Target: a protein from Clostridia, probably involved in Fe2+ transport (the sequence shown may be one domain of it): MLKKGGIVLPLSMLPPGKKAVVVDIIGGESIRRRLIDMGIVRGVEILVVKNDVGPLIVGVGEMRFALGFGMAQKILVEEL

Starting binder, a nanobody, with residues numbered straight along the chain: EVQLVESGGGLVQAGGSLRLSCVASGITIEYRYMAWYRQPPGNERDWVATIQGGDTVYADSVKGRFTVSRDNAKNTLYLQMNSLEPEDTATYYCWDAQTRIWGQGTLVTVSS

The predicted pose of the binder on its target:
């Protein structure tokens, strides 16, 4: 099936209300393991709840997490 | 004014190599989140690779064959493409995530 032409970018650059699917995680094993513990792995859908000044608030299913800007920059997503 | 200008595309035989360049103006590329995309003829644009700081991530289809790098002195992003296959035929685009600006593209044709 042909790709819909989605943009792949850091989670930190999505506006509030956007949904996206995790493509990959940039960086070493330490940050990858941390995100896995939060349920953030390849193929998971993330909702951006808040993204203004300060940490991002994101949704994974019914759970909500605060992500520091630097951590959110390491999460590559494809916009839905 | 931000501009990205790709070059280095052309006709190459399968198994060959090619290096694409993306010269940036209006931004300094050092440490920026930038990417390469490609659009095969008659198809949608596909993500190829991303660079942020010293980290790189590649689409599965190009992993091990393509390498992204940058030359900060020349403000230029590179895509080294090795072991080229006919399926790599596409127009290749440079992209800057912060500005969401695209380059004009450079055509790569891989013949069998």
């Amino acid at each position: 099936m042909l790709k819909k032409g989605g943009i792949v970018l850091p989670l930190s650059m999505l506006p509030p209300g956007k949904k996206a699917v995790v493509v990959d995680i940039i960086g070493g094993e330490s940050i990858r393991r941390r995100l896995i513990d939060m349920g953030i792995v390849r193929g998971v859908e993330i909702l951006v709840v808040k993204n203004d000044v300060g940490p991002l608030i994101v949704g994974v299913g019914e759970m909500r997490f605060a992500l520091g800007f630097g951590m959110a920059q390491k999460i590559l997503v494809e916009e839905l | 004014e931000v501009q990205l200008v790709e070059s280095g595309g052309g006709l190459v035989q399968a198994g060959g190599s090619l290096r694409l360049s993306c010269v940036a103006s209006g931004i300094t590329i050092e440490y920026r989140y930038m990417a390469w995309y490609r659009q095969p003829p008659g198809n949608e644009r596909d993500w190829v690779a991303t660079i942020q700081g010293g980290d790189t991530v590649y689409a599965d289809s190009v992993k091990g064959r393509f390498t992204v790098s940058r030359d900060n002195a020349k403000n230029t992003l590179y895509l080294q493409m090795n072991s080229l296959e006919p399926e790599d035929t596409a127009t290749y685009y440079c992209w800057d995530a912060q500005t969401r600006i695209w380059g004009q593209g450079t055509l790569v044709t891989v013949s069998s």

No laboratory measurement stands behind anything below: structures and binding outcomes alike are computed predictions, and whether any of these designs really binds is unknown.

### Candidate 1: Gln52 to Arg

Is the Gln52 to Arg variant a stronger binder than the starting design?

Prediction: No, it's a weaker binder, so the starting design remains the running best. Residue 52 lies in CDR2 of the nanobody. Neither the old Gln nor the new Arg is modelled in a position that can be trusted, so contacts can't explain the result. What the mutation certainly does is put a positive charge where there was a neutral polar group.

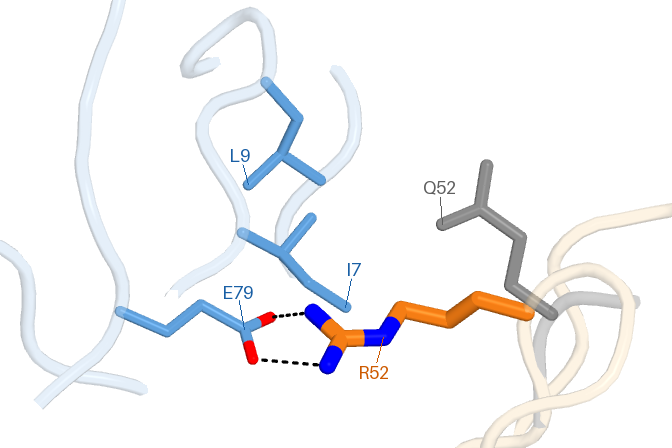
Close-up of Gln52 to Arg, with the old side chain gray, the new one orange and the target's Ile7, Leu9 and Glu79 blue; the old binder is laid onto the new pose. Each close-up shows one of several predicted models, with close polar atoms joined by dashes; the text follows the consensus of the predictions, so the two can differ.

### Candidate 2: Thr50 to Leu

Is this binder a worse binder after Thr50 to Leu than the running best is?

Prediction: Yes, it binds worse, and Thr50 is kept. This is another CDR2 position. The mutation trades a small side chain with a hydroxyl for a larger, purely hydrophobic one. The models don't settle where either sits against the target, so the cause stays open.

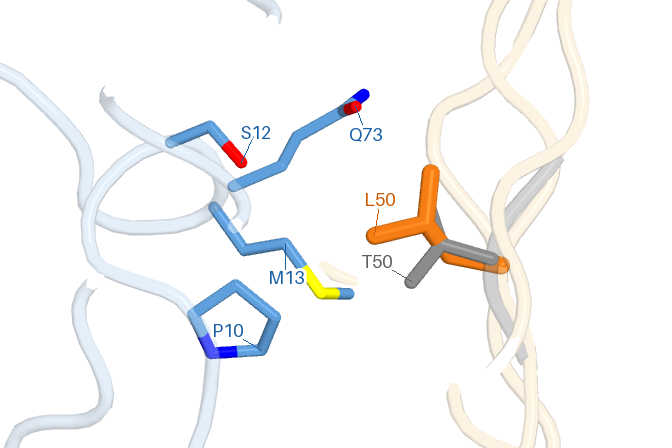
Close-up of Thr50 to Leu, with the target's Pro10, Ser12, Met13 and Gln73; the old binder is laid onto the new pose.

### Candidate 3: Tyr33 to Leu with Val57 to Tyr

Is binding to the target diminished in the variant carrying both Tyr33 to Leu and Val57 to Tyr?

Prediction: Yes, diminished; neither mutation is carried forward. The pair removes an aromatic ring from CDR1 at position 33 and adds one in CDR2 at position 57. The interface is not reliably modelled before or after, and because the mutations arrive together, neither can be blamed alone.

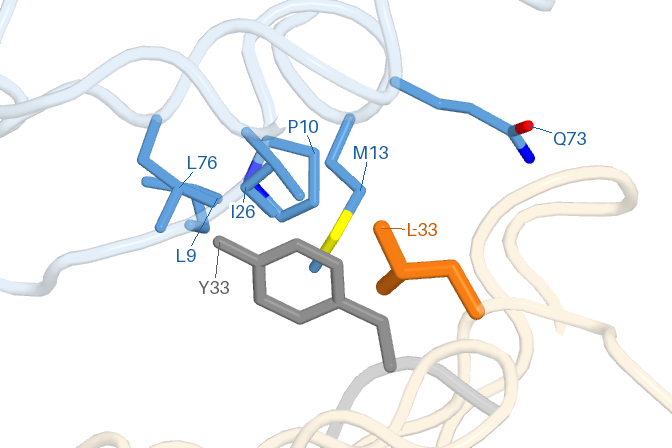
Close-up of Tyr33 to Leu, with the target's Leu9, Pro10, Met13, Ile26, Gln73 and Leu76.

### Candidate 4: Tyr33 to Asp

quick q: does Tyr33 to Asp make the binder bind the target better?

Prediction: No, it binds worse, and the starting design still leads. Here the CDR1 ring gives way to a short, negatively charged side chain. With no dependable placement for either residue, the contacts offer no explanation. A plausible inference is that a charged group suits this spot less well than an aromatic one.

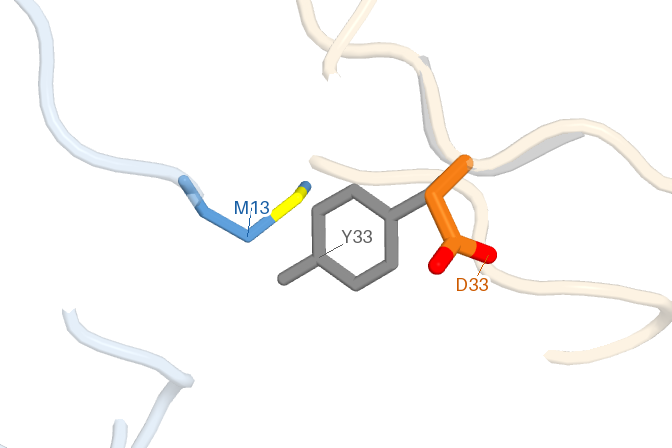
Close-up of Tyr33 to Asp, with the target's Met13; the old binder is laid onto the new pose.

### Candidate 5: Asp55 to Asn

Is the Asp55 to Asn variant a stronger binder?

Prediction: No, it's a weaker binder, so Asp55 stays. The two side chains in this CDR2 position are nearly the same size, and the main difference is that Asn lacks the negative charge. That charge may matter, but the uncertain models show no contact that would confirm it.

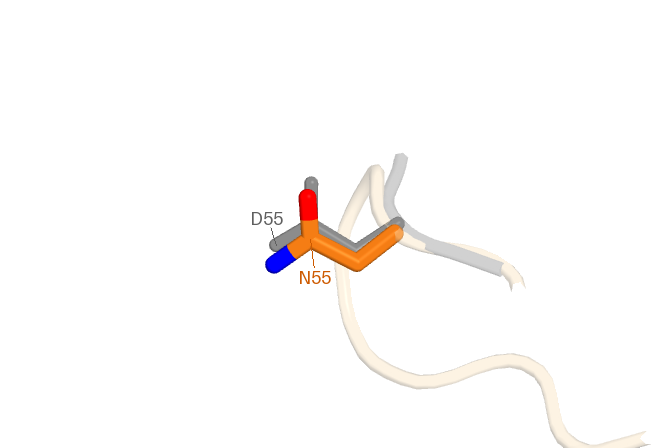
Close-up of Asp55 to Asn, with the old binder laid onto the new pose; no target residue is close enough to be drawn.

### Candidate 6: Gln52 to Phe

Is this binder a worse binder after Gln52 to Phe than the running best is?

Prediction: No, it binds better, and Phe52 becomes part of the running best. The original Gln52 has no trustworthy placement, whereas Phe52 in CDR2 is modelled lying against the target's Gln73. The likely reason is that a broad, uncharged aromatic ring offers more surface to the target here than Gln does.

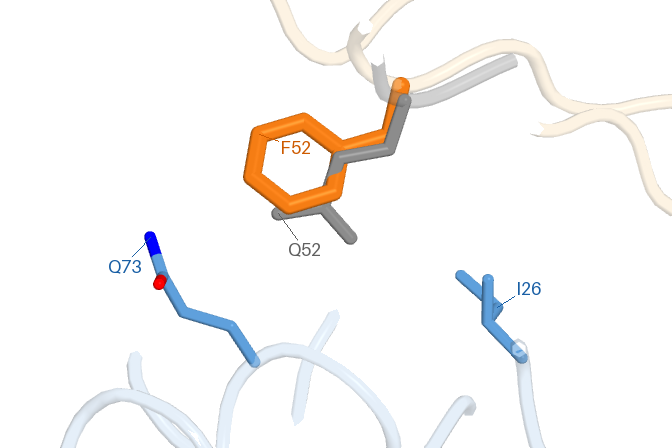
Close-up of Gln52 to Phe, with the target's Ile26 and Gln73.

### Candidate 7: Ala97 to Val

Is binding to the target diminished in the Ala97 to Val variant?

Prediction: No; it is greatly enhanced, and Val97 joins Phe52 in the running best. In CDR3, Ala97 touches only the target's Met13, while Val97 reaches both Pro10 and Met13. Elsewhere, the binder's Tyr33 side chain gains a hydrogen bond to the backbone of Gln73 and its Tyr37 meets Ile7. Trp47 and Val57 let go of the target's Leu76, and Trp95 lets go of Leu9. The extra hydrophobic bulk of Val probably fills the space beside Pro10 and Met13 better.

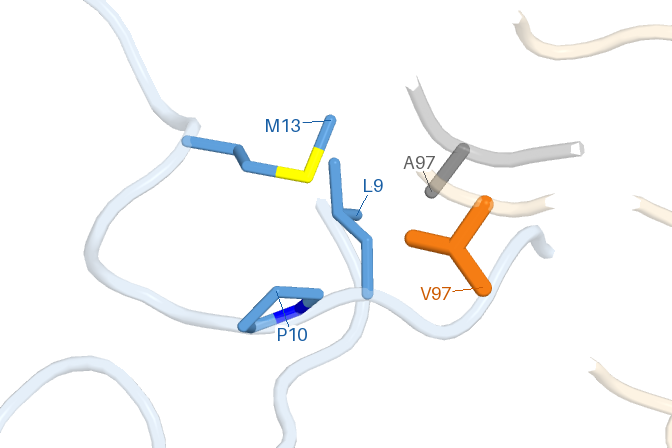
Close-up of Ala97 to Val, with the target's Leu9, Pro10 and Met13.

### Candidate 8: Tyr31 to Phe with Tyr33 to Phe

quick q: do Tyr31 to Phe and Tyr33 to Phe together make the binder bind the target better?

Prediction: Yes, binding goes up, and both mutations are carried forward. Each removes a hydroxyl from a CDR1 ring. Residue 31 has no lasting contact with the target before or after. Phe33 keeps Tyr33's contacts with the target's Pro10, Gln73 and Leu76, but gives up the one with Ile26 and the hydrogen bond to the backbone of Gln73. The contact list alone would not foretell a gain. Perhaps a less polar ring suits these surroundings, though the pair must share the credit.

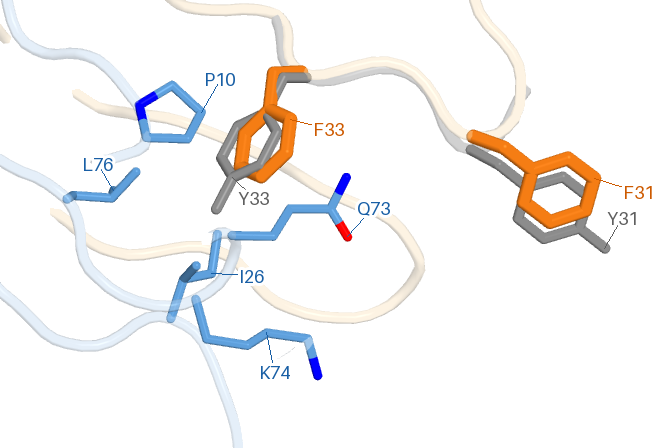
Close-up of Tyr33 to Phe and Tyr31 to Phe, with the target's Pro10, Ile26, Gln73, Lys74 and Leu76.

### Candidate 9: Arg32 to Asn with Tyr58 to Phe

Is the variant with Arg32 to Asn and Tyr58 to Phe a stronger binder?

Prediction: No, it binds about as well, and the running best is left unchanged. Position 32 in CDR1 and position 58 in CDR2 make no lasting contact with the target in either version. That fits a neutral result: side chains that don't meet the target have little direct say in binding.

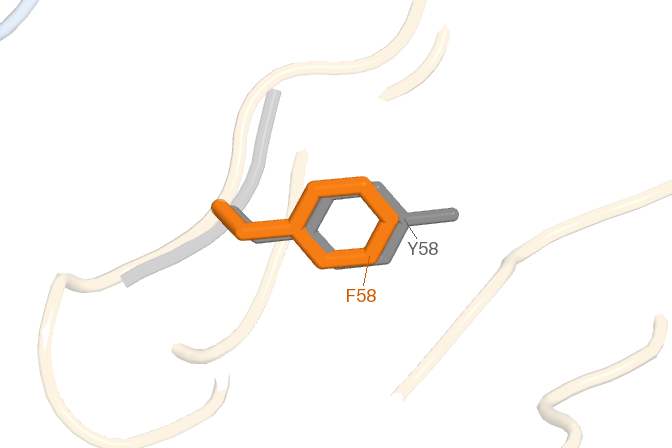
Close-up of Tyr58 to Phe; no target residue is close enough to be drawn.

### Candidate 10: Phe52 to Tyr with Arg100 to Pro

Is this binder a worse binder after Phe52 to Tyr and Arg100 to Pro than the running best is?

Prediction: Yes, it binds much worse, and both mutations are dropped. In CDR2, Phe52 rests on the target's Gln73 and Lys74; Tyr52 instead forms a hydrogen bond with Gln73. In CDR3, Arg100 lies along the target's Leu9, a contact Pro100 doesn't hold. The binder's Val97 also loses Pro10. The new hydrogen bond evidently doesn't make up for the rest, but this test can't divide the loss between the two mutations.

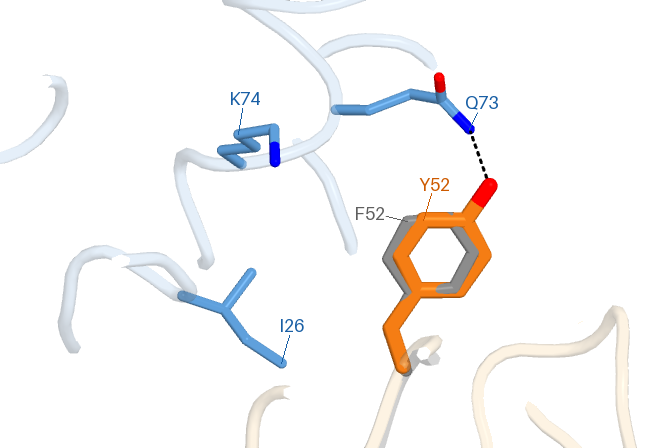
Close-up of Phe52 to Tyr, with the target's Ile26, Gln73 and Lys74.

### Candidate 11: Phe33 to Trp

Is binding to the target diminished in the Phe33 to Trp variant?

Prediction: Yes, strongly diminished, so Phe33 is kept. Trp33 holds all of Phe33's contacts, with the target's Pro10, Gln73 and Leu76, and adds Met13 and Ile26. The binder's Val57 also gains Leu76, and its Arg100 gains a salt bridge with Glu79. Yet Val97 loses Pro10. One reading is that Trp is too large to fit this CDR1 position without disturbing its neighbours.

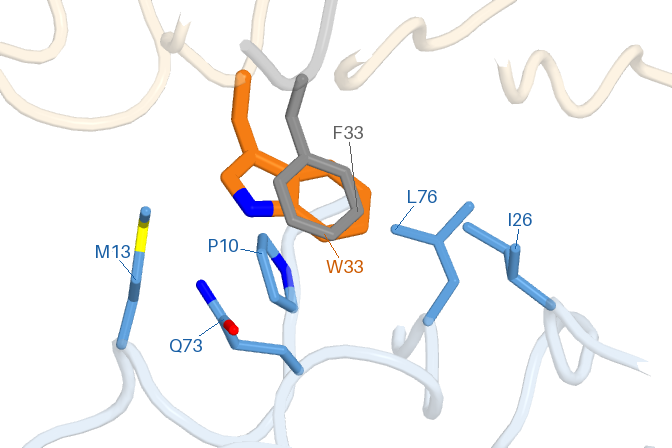
Close-up of Phe33 to Trp, with the target's Pro10, Met13, Ile26, Gln73 and Leu76.

### Candidate 12: Phe33 to Thr

quick q: does Phe33 to Thr make the binder bind the target better?

Prediction: No, it binds much worse, and the running best stands. Phe33 touches the target's Pro10, Gln73 and Leu76, while the model can't place Thr33 with any certainty. Thr is small and partly polar, so it probably can't replace the hydrophobic surface of the ring.

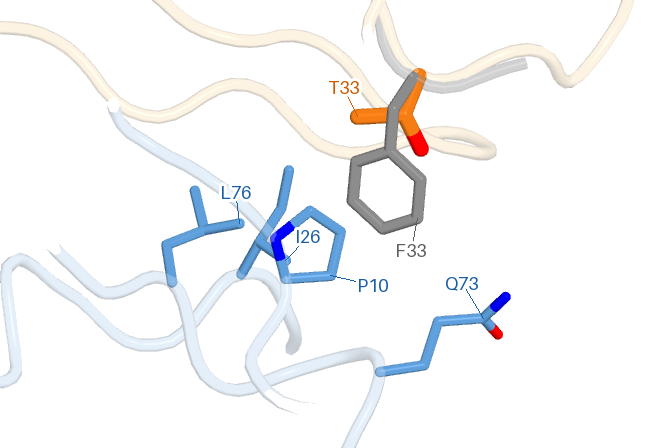
Close-up of Phe33 to Thr, with the target's Pro10, Ile26, Gln73 and Leu76; the variant is laid onto the earlier design's pose.

### Candidate 13: Arg32 to Asn

Is the Arg32 to Asn variant a stronger binder?

Prediction: No, it binds about as well, and Arg32 remains in the running best. Neither side chain at this CDR1 position keeps hold of the target, which fits the even result. The model does show the binder's Val97 losing Met13, but that has no visible effect on the ranking.

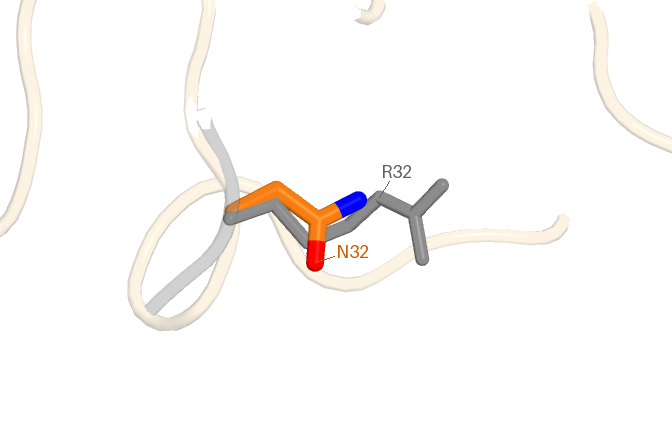
Close-up of Arg32 to Asn; no target residue is close enough to be drawn.

### Candidate 14: Val97 to Ala

Is this binder a worse binder after Val97 to Ala than the running best is?

Prediction: Yes, it binds much worse, so Val97 stays. The smaller CDR3 side chain still meets the target's Met13 but no longer reaches Pro10. The binder's Phe33 picks up Leu9 and loses Gln73, while Val57 picks up Leu76. Lost hydrophobic bulk at position 97 is the likely cause, in keeping with the large gain when Val first replaced Ala.

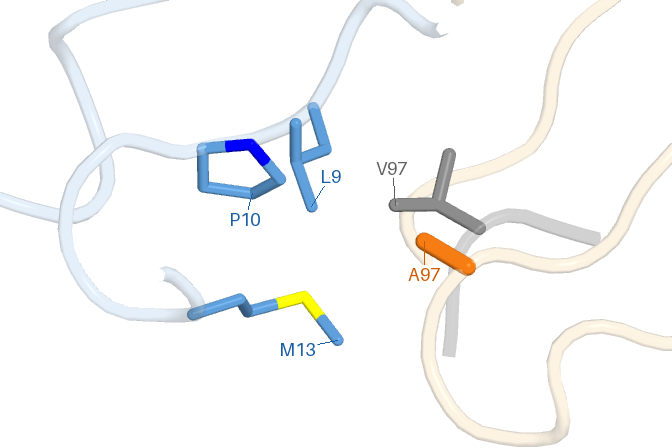
Close-up of Val97 to Ala, with the target's Leu9, Pro10 and Met13.

### Candidate 15: Phe52 to Leu

Is binding to the target diminished in the Phe52 to Leu variant?

Prediction: Yes, strongly diminished, and Phe52 is retained. Phe52 covers the target's Gln73 and Lys74; Leu52 leaves both and touches Ile26 instead. Leu is hydrophobic too, so hydrophobicity alone seems not to be enough here. The size and flatness of the aromatic ring probably count.

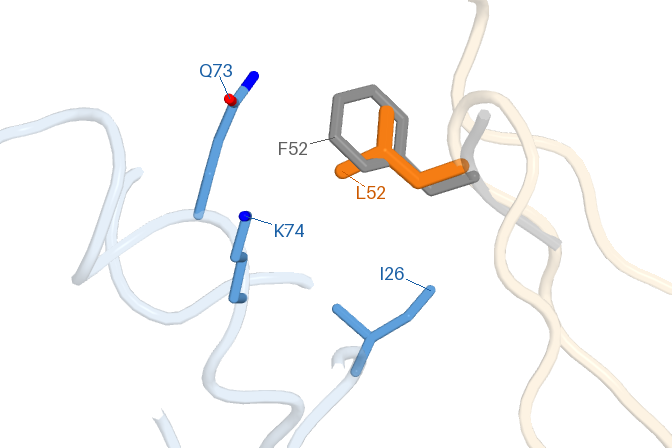
Close-up of Phe52 to Leu, with the target's Ile26, Gln73 and Lys74.

### Candidate 16: Tyr58 to Phe

quick q: does Tyr58 to Phe make the binder bind the target better?

Prediction: No, binding stays about the same, and Tyr58 is kept. The mutation removes only a hydroxyl, from a CDR2 side chain with no lasting contact to the target in either form. The hydroxyl therefore appears to be unimportant for binding.

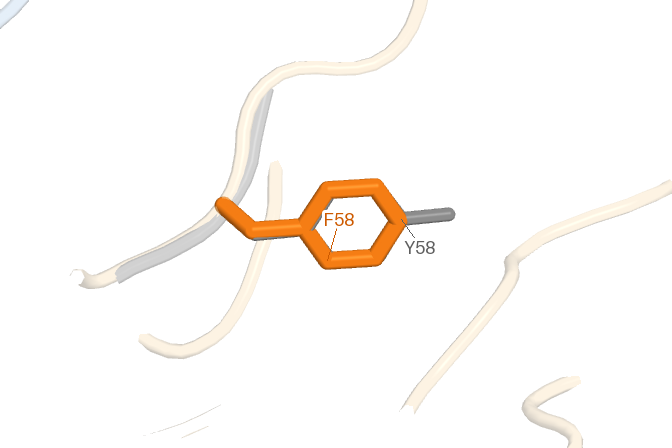
Close-up of Tyr58 to Phe; no target residue is close enough to be drawn.

### Candidate 17: Phe33 to Tyr with Arg100 to Val

Is the variant with Phe33 to Tyr and Arg100 to Val a stronger binder?

Prediction: No, it's a much weaker binder, and neither mutation is adopted. Tyr33 keeps Phe33's contacts with the target's Pro10, Gln73 and Leu76, and its side chain regains the hydrogen bond to the backbone of Gln73. Val100, however, doesn't hold the target's Leu9 as Arg100 does. That lost contact is a reasonable suspect, but the paired test can't prove it.

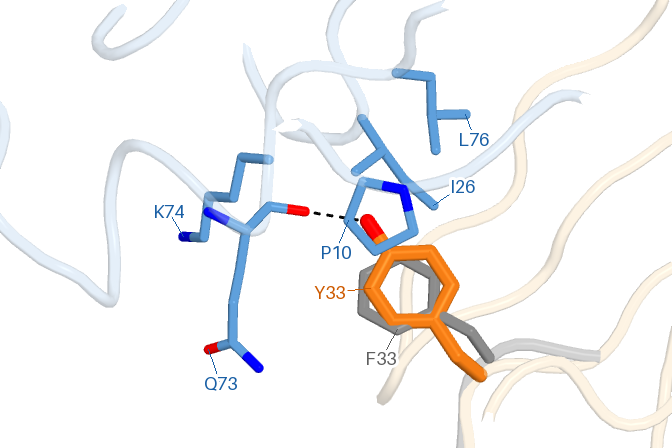
Close-up of Phe33 to Tyr, with the target's Pro10, Ile26, Gln73, Lys74 and Leu76.

### Candidate 18: Phe52 to Val

Is this binder a worse binder after Phe52 to Val than the running best is?

Prediction: Yes, it binds much worse, and Phe52 remains. Val52 gives up the target's Gln73 and Lys74 for Pro10 and Ile26. Around it, the binder's Trp47 and Val57 gain Leu76, and Arg100 gains a salt bridge with Glu79, but Phe33 loses Leu76 and Val97 loses Pro10. Val is probably too small to cover what the ring covers.

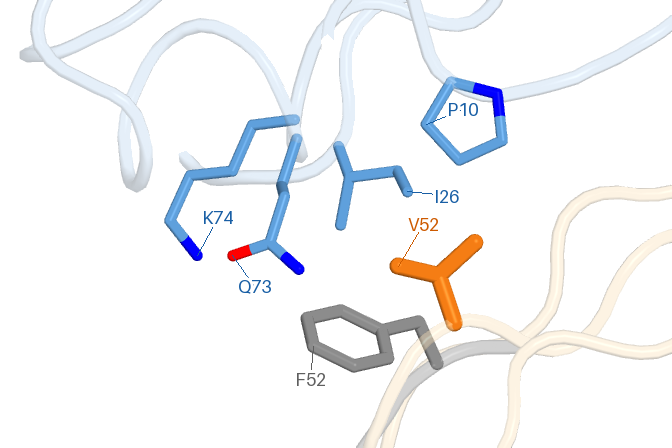
Close-up of Phe52 to Val, with the target's Pro10, Ile26, Gln73 and Lys74.

### Candidate 19: Arg100 to Thr

Is binding to the target diminished in the Arg100 to Thr variant?

Prediction: Yes, strongly diminished, so Arg100 stays. In CDR3, Arg100 lies against the target's Leu9, whereas Thr100 has no reliable modelled position. Thr is much shorter, and probably can't offer the same reach.

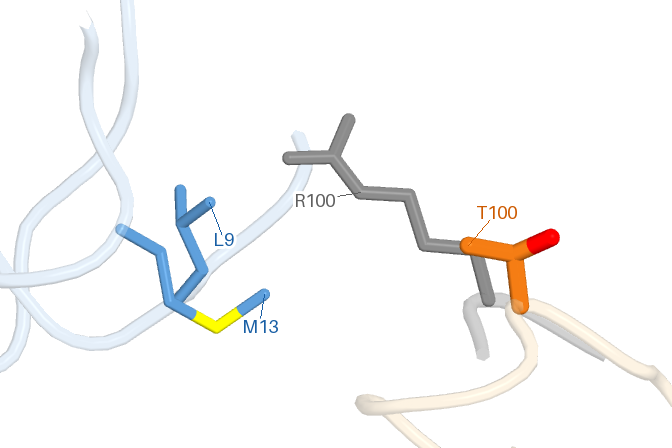
Close-up of Arg100 to Thr, with the target's Leu9 and Met13.

### The best design and what this target wants

The overall best is candidate 8, which carries Gln52 to Phe, Ala97 to Val, Tyr31 to Phe and Tyr33 to Phe. It is predicted to bind far better than the starting design, through a confidently modelled interface.

Best design: EVQLVESGGGLVQAGGSLRLSCVASGITIEFRFMAWYRQPPGNERDWVATIFGGDTVYADSVKGRFTVSRDNAKNTLYLQMNSLEPEDTATYYCWDVQTRIWGQGTLVTVSS

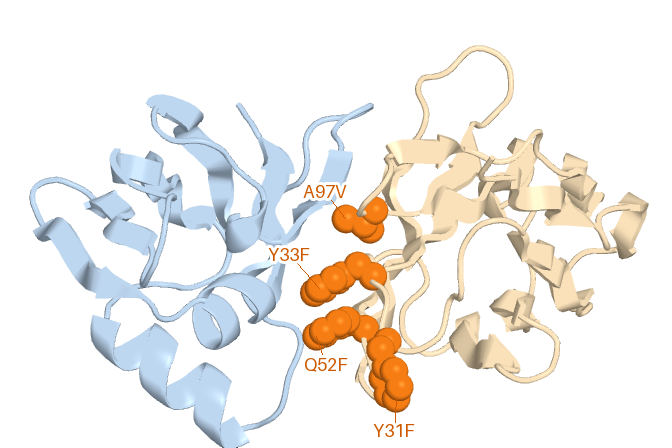
The whole final complex, with the target pale blue, the binder pale orange and the side chains that differ from the start shown as orange spheres.

The predictions favor a largely hydrophobic binder surface with a few well-placed polar contacts. Position 52 wants Phe, lying over the target's Gln73 and Lys74: Leu and Val are much weaker there, and Tyr fails only in company with a mutation at 100. Position 97 wants Val rather than Ala, against Pro10 and Met13, and is the most clearly supported lesson because the swap was tested in both directions.

Position 33 favors Phe, beside Pro10, Gln73 and Leu76. Trp and Thr are both much weaker, though Phe's advantage over Tyr was never tested alone. Position 100 favors Arg, resting on Leu9; Thr alone is costly, and Pro and Val fail in pairs. A salt bridge from Arg100 to the target's Glu79 is no goal in itself, since it appears in two much weaker variants.

The framework contributes too. Trp47 covers the target's Leu2, Val8 and Val23, Tyr37 meets Ile7, Glu44 contacts Lys4 and Gly5, and Asp60 forms a salt bridge with Arg42. Lys63 sits close to that same Arg42 with a like charge, a possible weak point that was never tested. Positions 32 and 58 tolerate the changes tried.

What to avoid, then, is shrinking the side chains at 52, 97 or 100, overfilling position 33, or trading hydrophobic coverage for a single new polar contact.